Student: The target is the ATPase subunit of the ATP-dependent protease HslVU (ClpYQ) from Hahella, or possibly one domain of it. The site mixes oily and polar side chains on helices with a loop that carries charges. How can a nanobody cover the oily surface while satisfying the polar groups?

The target sequence is: MQSYFGNFADQAKHMYEPVGKIGSLVVSNLERVAEFQMDAAKSYADLTMKQWKDIADIKDVESLKNFAAGQAELASEISKKWVEDMKVLGDMGIEFKDEVEKILATSRNGADKPADKAGA

The starting nanobody is: QVQLQESGGGLVQAGGSLRLSCAASGITLIGKGIAWYRQTPGKQRERIAIIFPNGDIQYVDSVKGRFTISRDDAKNTMYLQMNSLIPEDTAVYYCNLITLPFGIVNFFWGRGTQVTVSS

The predicted pose of the binder on its target:
């Protein structure tokens, strides 16, 4: 009975340590995602501002048609960027999941050790 | 489906006034650009007034001080008040809605309404 209490602090540490590490990882991942999304949003905003500046210079339908002809290529480029941005976000989620699993696996390995110093 | 429908055109004496309306359906005007164009016979369609999404307004010099573009977002309608009309203002007038989904420009056009100014 008393030998089990002598290891209680070690078992409690193994249970609390992953929570702190996961908490730090969550904050770091949120910062990473937020920075990526802010950079992407700035890119779309810059494009929108440029488009309105170009529209301001269009005074007739012929100039408008010439401007509109370039929009199909731009739409293709934006579609490719959107797909790549979604992939980057997906990869960040996978990396986050993998790091959480590493932390939990380390905690489980520590919890599986015998109480009497089976190696650390 | 997006539709723009102009109204308020017709015959008017020189020096008179008209107010054109353009009602939008299938899309809201909020956050978008609106413009009026006109086309005289034998010429290409020209933009005469625009409101940008930030509220800035531009007019072509030939209508400055006489025409006023406006919008009523609650009624989803854009307007062109035309004062001090002259025979050179005779044209078909078109409303235009400008959208930029993801920064890609898309235009919607009305059918046009005839304005005739007699001397």

Tutor: We can follow mutations step by step, each made on the running best and compared with it. Every effect on binding here, like every structure, comes from computation rather than experiment. Residues are numbered sequentially along each chain, not by an antibody scheme.

Student: The first step puts phenylalanine in place of Val105, in the binder's CDR3 loop. The valine rests against target Gln51, Ile55, Phe67 and Gln71, and its backbone hydrogen-bonds to Gln71. What happens?

Tutor: Predicted affinity falls sharply. The model no longer places the binder reliably, so there are no new contacts to read. The ring is probably too big for the space that valine fills.

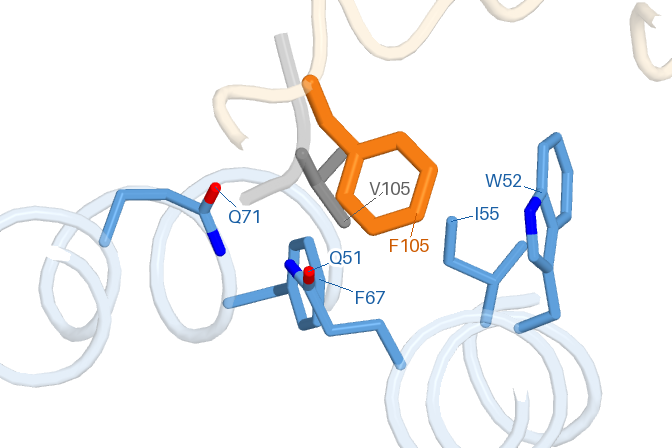
Phenylalanine in place of Val105 near target Gln51, Ile55, Phe67 and Gln71, with the old side chain gray, the new one orange and target residues blue. In every panel, a dashed line is a polar contact in that particular model; the text counts only contacts that most of the models share.

Student: What about leucine in place of Ile104, the CDR3 neighbour lying against target Leu74, Ala75 and Ile78?

Tutor: That is predicted to be neutral, and isoleucine stays. Leucine meets the same residues, which suggests that this helical patch accepts either branching pattern.

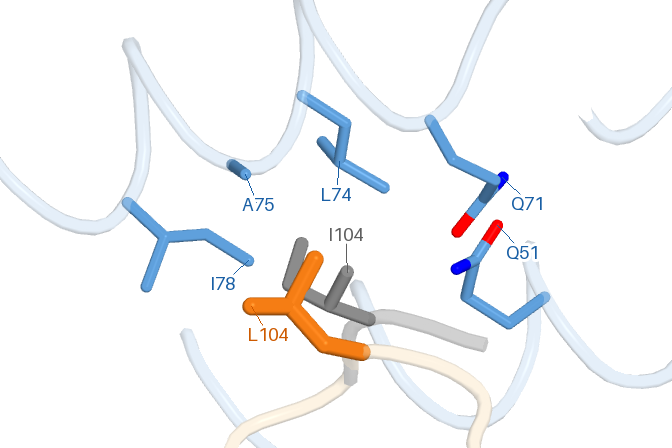
Leucine in place of Ile104, beside target Leu74, Ala75 and Ile78.

Student: Also in CDR3, Phe102 only grazes target Tyr44, Leu47 and Ile78. How does leucine in place of Phe102 fare?

Tutor: It is predicted to bind better and becomes the running best. Leucine just brushes Leu47 and Ile78, so the contacts don't explain the gain. Perhaps a smaller side chain is easier to accommodate at this edge.

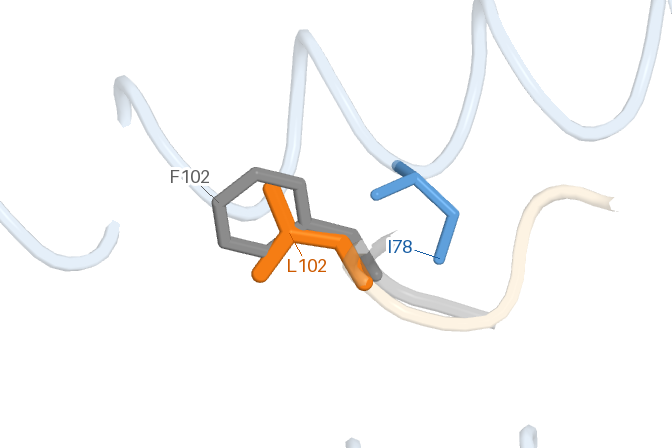
Leucine in place of Phe102, with target Ile78.

Student: Next come aspartate in place of Gly33 in CDR1 and leucine in place of Ile98 in CDR3. The glycine hardly reaches target Trp52, while the isoleucine presses against Trp52 and Ile55.

Tutor: By the model, the pair is far less likely to bind, and it is dropped. No dependable complex emerges. A charge beside the tryptophan could be costly, as could altered branching at 98, but the effects can't be separated.

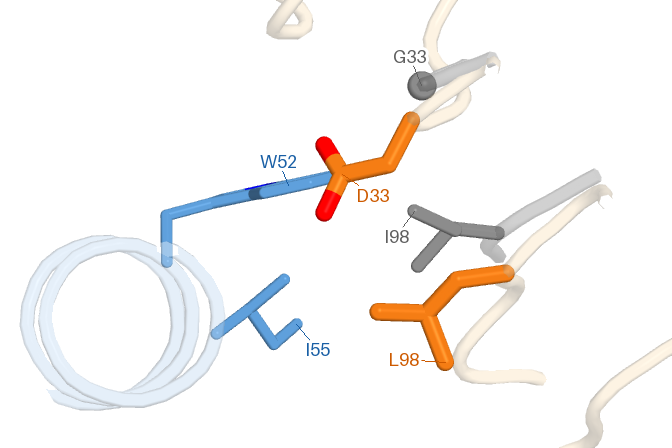
Aspartate in place of Gly33 and leucine in place of Ile98, laid onto the earlier pose near target Trp52 and Ile55.

Student: And asparagine in place of Val105, which in the running best touches target Ile55, Phe67 and Gln71?

Tutor: The modelled interaction gets much weaker, with no trustworthy placement of the binder. Asparagine is close to valine in size, but its amide probably finds few hydrogen-bond partners beside Ile55 and Phe67. Together with the phenylalanine result, this suggests a need for something both compact and nonpolar.

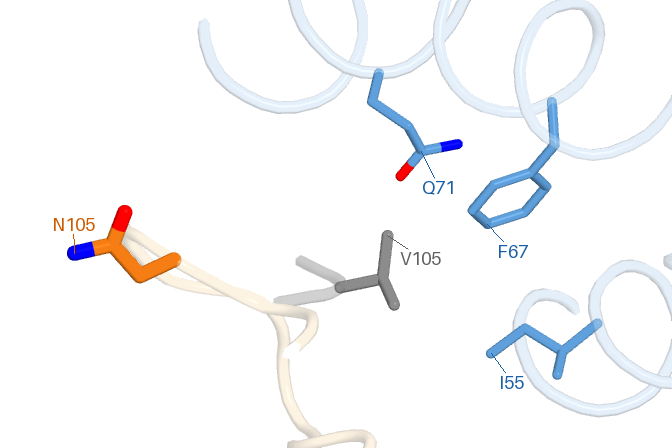
Asparagine in place of Val105, laid onto the earlier pose near target Ile55, Phe67 and Gln71.

Student: Further along CDR3, Phe107 lies against target Leu64 and Phe67. What does proline in place of Phe107 do?

Tutor: It is predicted to be strongly deleterious, and the binding arrangement becomes uncertain. Proline removes the aromatic ring, restricts the backbone and lacks an amide hydrogen, so lost packing or a distorted loop could be responsible.

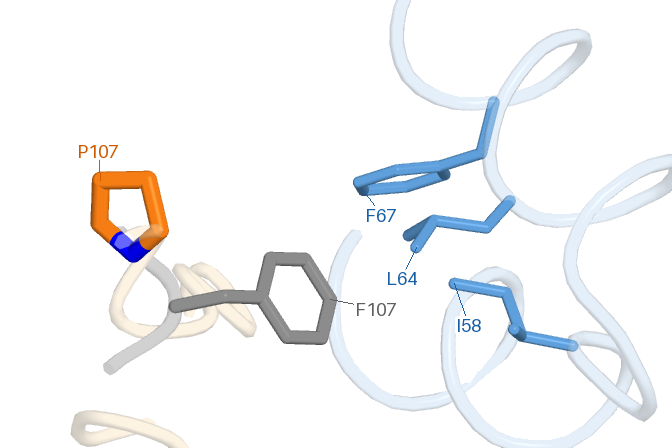
Proline in place of Phe107, laid onto the earlier pose near target Ile58, Leu64 and Phe67.

Student: How about leucine in place of Gly103, a CDR3 residue whose backbone hydrogen-bonds to target Gln51?

Tutor: Predicted affinity is about the same, so glycine remains. Leucine keeps that bond and reaches target Tyr44, Leu47 and Ile78. Elsewhere, the backbone of binder Val105 regains its bond to target Gln71, while binder Leu100 loses contact with target Ile55. The changes may offset one another: touching more of the target need not improve a design.

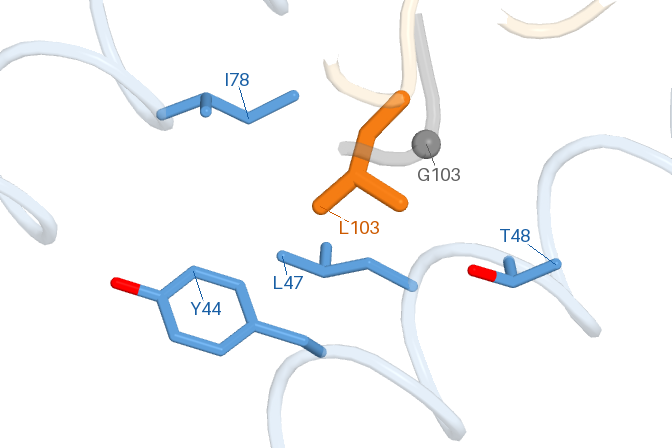
Leucine in place of Gly103, among target Tyr44, Leu47, Thr48 and Ile78.

Student: In CDR2, Pro53 sits against target Trp52. What follows from phenylalanine in place of Pro53?

Tutor: The design is predicted to bind far worse, and the model can't settle on how it docks. Aromatic rings can stack on tryptophan, but this loop may depend on proline's compactness or rigidity.

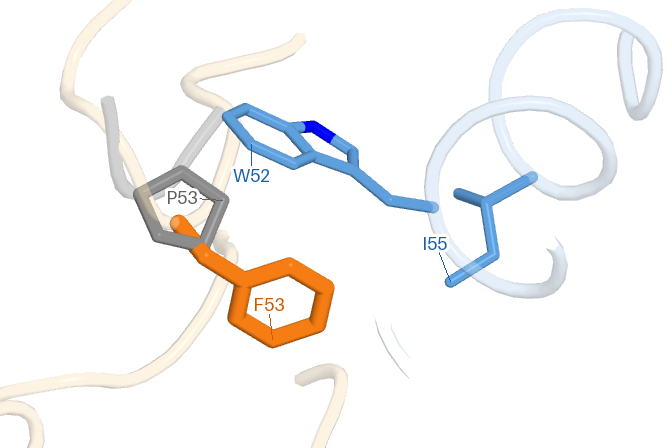
Phenylalanine in place of Pro53, with target Trp52 and Ile55.

Student: Now take asparagine in place of both Leu102 and Phe107. The leucine skims target Leu47 and Ile78, and the phenylalanine covers target Leu64 and Phe67.

Tutor: Predicted affinity drops steeply, leaving no credible bound structure. Given the proline result, I suspect the loss of the ring at 107, though neither asparagine is tried alone.

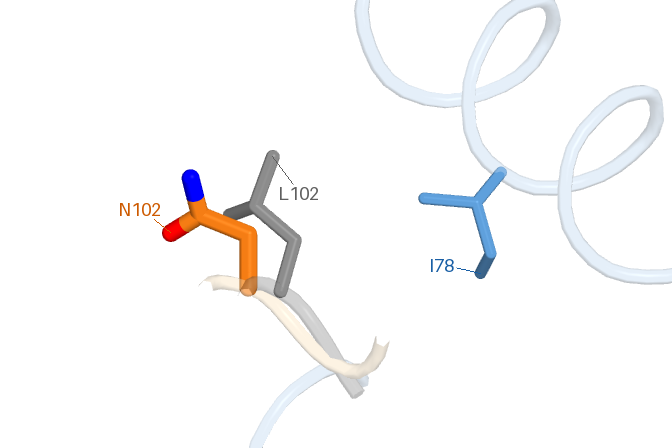
Asparagine in place of Leu102, laid onto the earlier pose near target Ile78.

Student: What about serine in place of Thr99 with valine in place of Pro101? Neither of the original CDR3 residues touches the target consistently.

Tutor: Together they are predicted to be beneficial, and both join Leu102 in the running best. The new residues make no lasting contact either. However, the backbone of binder Gly103 gains a hydrogen bond to target Thr48, and binder framework Trp109 comes against target Leu64, while binder Leu100 parts from target Ile55. The loop may be settling differently, though neither mutation can take the credit alone.

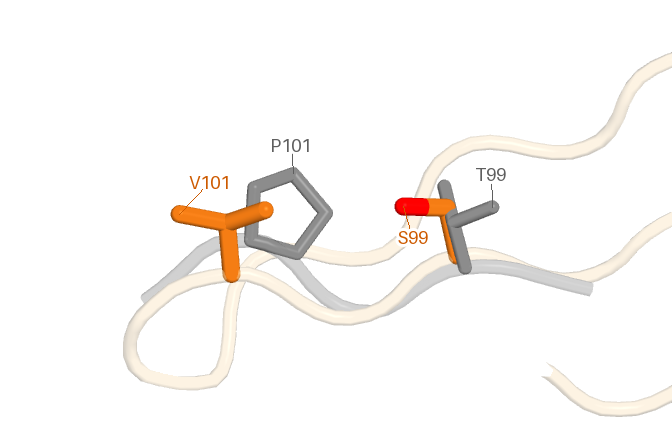
Serine in place of Thr99 and valine in place of Pro101, with no target residue near enough to draw.

Student: Between them, Leu100 contacts target Thr48, Gln51 and Trp52. What happens with valine in place of Leu100?

Tutor: The modelled interaction gets stronger, and valine is carried forward. It touches the same residues, so the contacts offer no clear explanation. A shorter side chain may let the loop sit more comfortably against the helix.

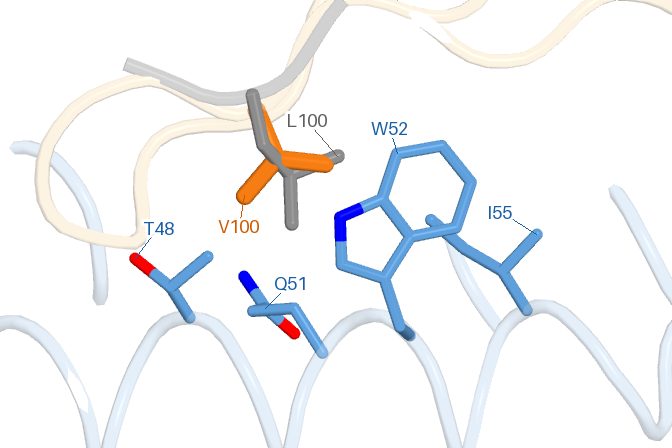
Valine in place of Leu100, beside target Thr48, Gln51, Trp52 and Ile55.

Student: Back in CDR1, how does tryptophan in place of Gly33 do, where the glycine makes only glancing contact with target Trp52?

Tutor: It is much less likely to bind, by the model, which finds no convincing way to dock it. Both variants that add a side chain here fare badly, so space may be tight, although the aspartate came with another mutation.

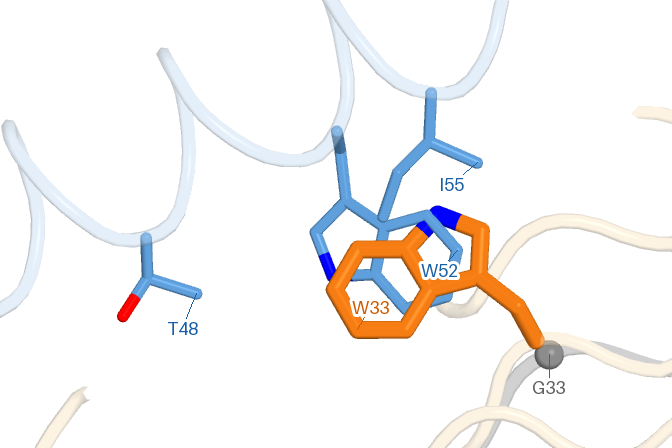
Tryptophan in place of Gly33, laid onto the earlier pose near target Thr48, Trp52 and Ile55.

Student: And asparagine in place of Val100, which nestles against target Thr48, Gln51 and Trp52?

Tutor: It is predicted to bind about as well, and the running best keeps valine. Asparagine stays against Thr48 and Trp52, gives up Gln51 and hydrogen-bonds to the Thr48 backbone. That bond may repay the cost of burying an amide. Since both residues are smaller than leucine, size may matter more here than polarity.

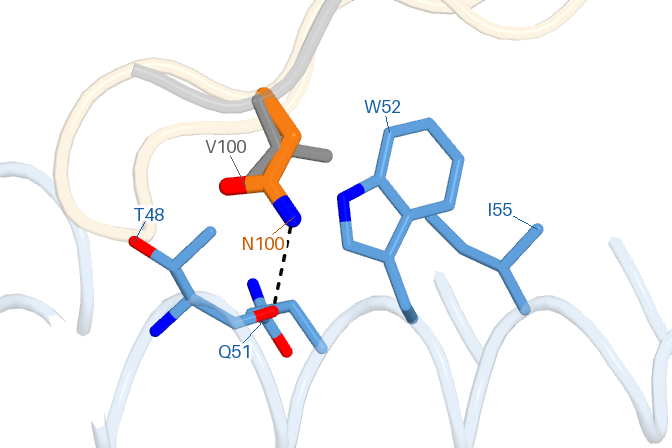
Asparagine in place of Val100, beside target Thr48, Gln51, Trp52 and Ile55.

Student: Next is tryptophan in place of the binder's Phe52, in CDR2, with valine in place of Leu102. The phenylalanine meets target Trp52 and Ala56, and the leucine now leans on target Tyr44.

Tutor: This combination is predicted to be highly deleterious. The new tryptophan keeps those contacts and adds target Ile55, and valine still reaches Tyr44. But binder framework Gln44 loses its packing and hydrogen bond with target Asp60, along with its bond to the backbone of target Val61. The larger ring might shift the framework away from that loop, though valine could contribute too.

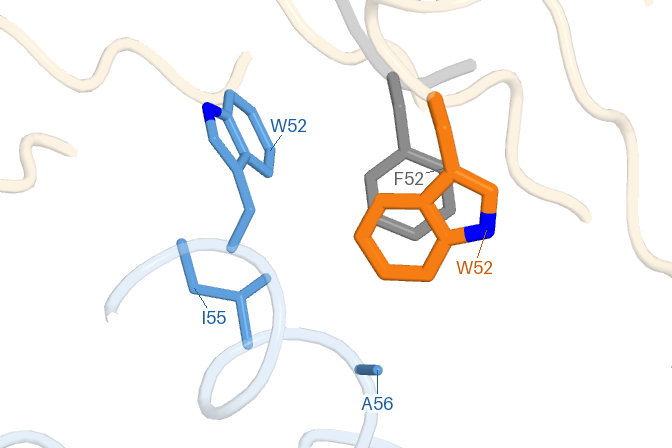
Tryptophan in place of binder Phe52, with target Trp52, Ile55 and Ala56.

Student: What of leucine in place of Val100 with glycine in place of Phe107? The valine touches target Thr48, Gln51 and Trp52, and the phenylalanine target Leu64 and Phe67.

Tutor: The modelled interaction gets far weaker, and the binder's position is left in doubt. Leucine reverses an earlier gain, while glycine presumably uncovers the oily patch and loosens the backbone. Their shares are unknown, but every variant lacking Phe107 does poorly.

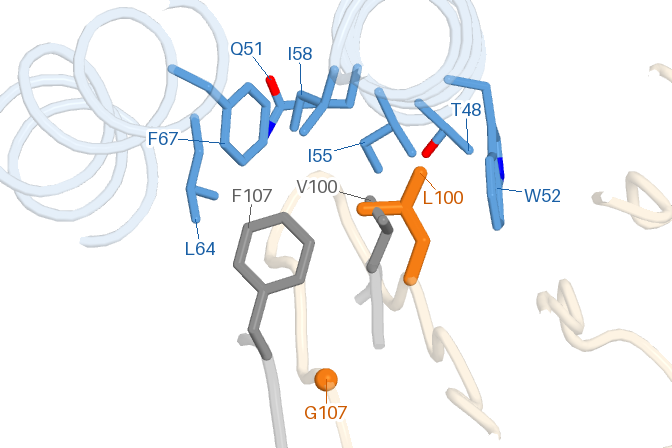
Leucine in place of Val100 and glycine in place of Phe107, laid onto the earlier pose near target Thr48, Trp52, Leu64 and Phe67.

Student: Then there is valine in place of binder Phe52 with asparagine in place of Val100. The ring lies on target Trp52 and Ala56, and Val100 on target Thr48, Gln51 and Trp52.

Tutor: Predicted affinity falls, and the running best stands. Val52 scarcely reaches target Trp52, while Asn100 makes the same contacts as before. In the binder's framework, Gln44 loses its hydrogen bond to target Asp60, and Arg47 loses its bond to the backbone of target Ile55 and trades packing against Ile58 for Lys59. Because asparagine alone is predicted to be neutral, removing the ring is the likelier cause.

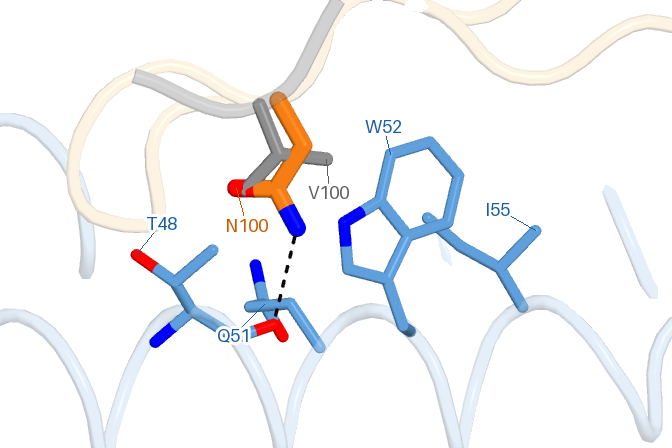
Asparagine in place of Val100, with target Thr48, Gln51, Trp52 and Ile55.

Student: Which design comes out best overall?

Tutor: The one carrying Ser99, Val100, Val101 and Leu102, all in CDR3. It is predicted to bind far better than the starting nanobody, and its interface is modelled with confidence.

Its sequence is: QVQLQESGGGLVQAGGSLRLSCAASGITLIGKGIAWYRQTPGKQRERIAIIFPNGDIQYVDSVKGRFTISRDDAKNTMYLQMNSLIPEDTAVYYCNLISVVLGIVNFFWGRGTQVTVSS

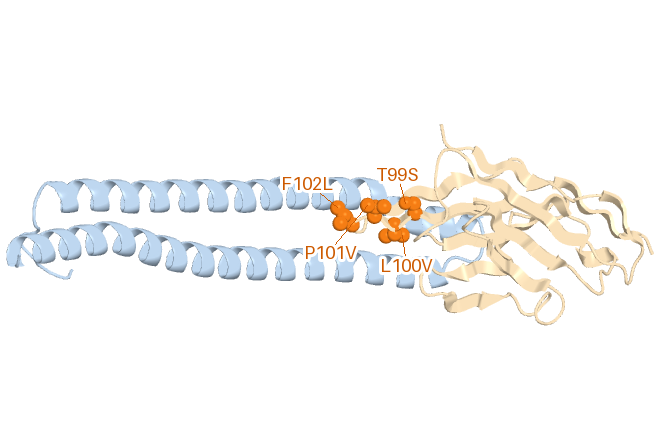
The whole final complex, with the target pale blue, the binder pale orange and the side chains that differ from the start as orange spheres.

Student: So what does this target want from a binder?

Tutor: The predictions favor closely fitted nonpolar side chains along the helices. Binder Phe52, Pro53, Ile98 and Val100 gather around target Trp52, with asparagine also tolerated at 100. Compact Val105 suits target Ile55 and Phe67, aromatic Phe107 and Trp109 cover target Leu64, and either isoleucine or leucine at 104 serves against target Ala75 and Ile78. Leucine is preferred to phenylalanine at 102, and Ser99 with Val101 seems to help indirectly.

Polar groups are met by hydrogen bonds: the backbone of binder Gly103 pairs with target Thr48 and Gln51, while framework Gln44, Arg45 and Arg47 hold the target's stretch from Ile55 to Glu62, mostly through its backbone.

The predictions argue against bulky rings at binder positions 33, 53 and 105, a polar side chain at 105, and the loss of Phe107. With less certainty, since those mutations come in pairs, they also disfavor enlarging or shrinking Phe52, where both variants give up framework hydrogen bonds.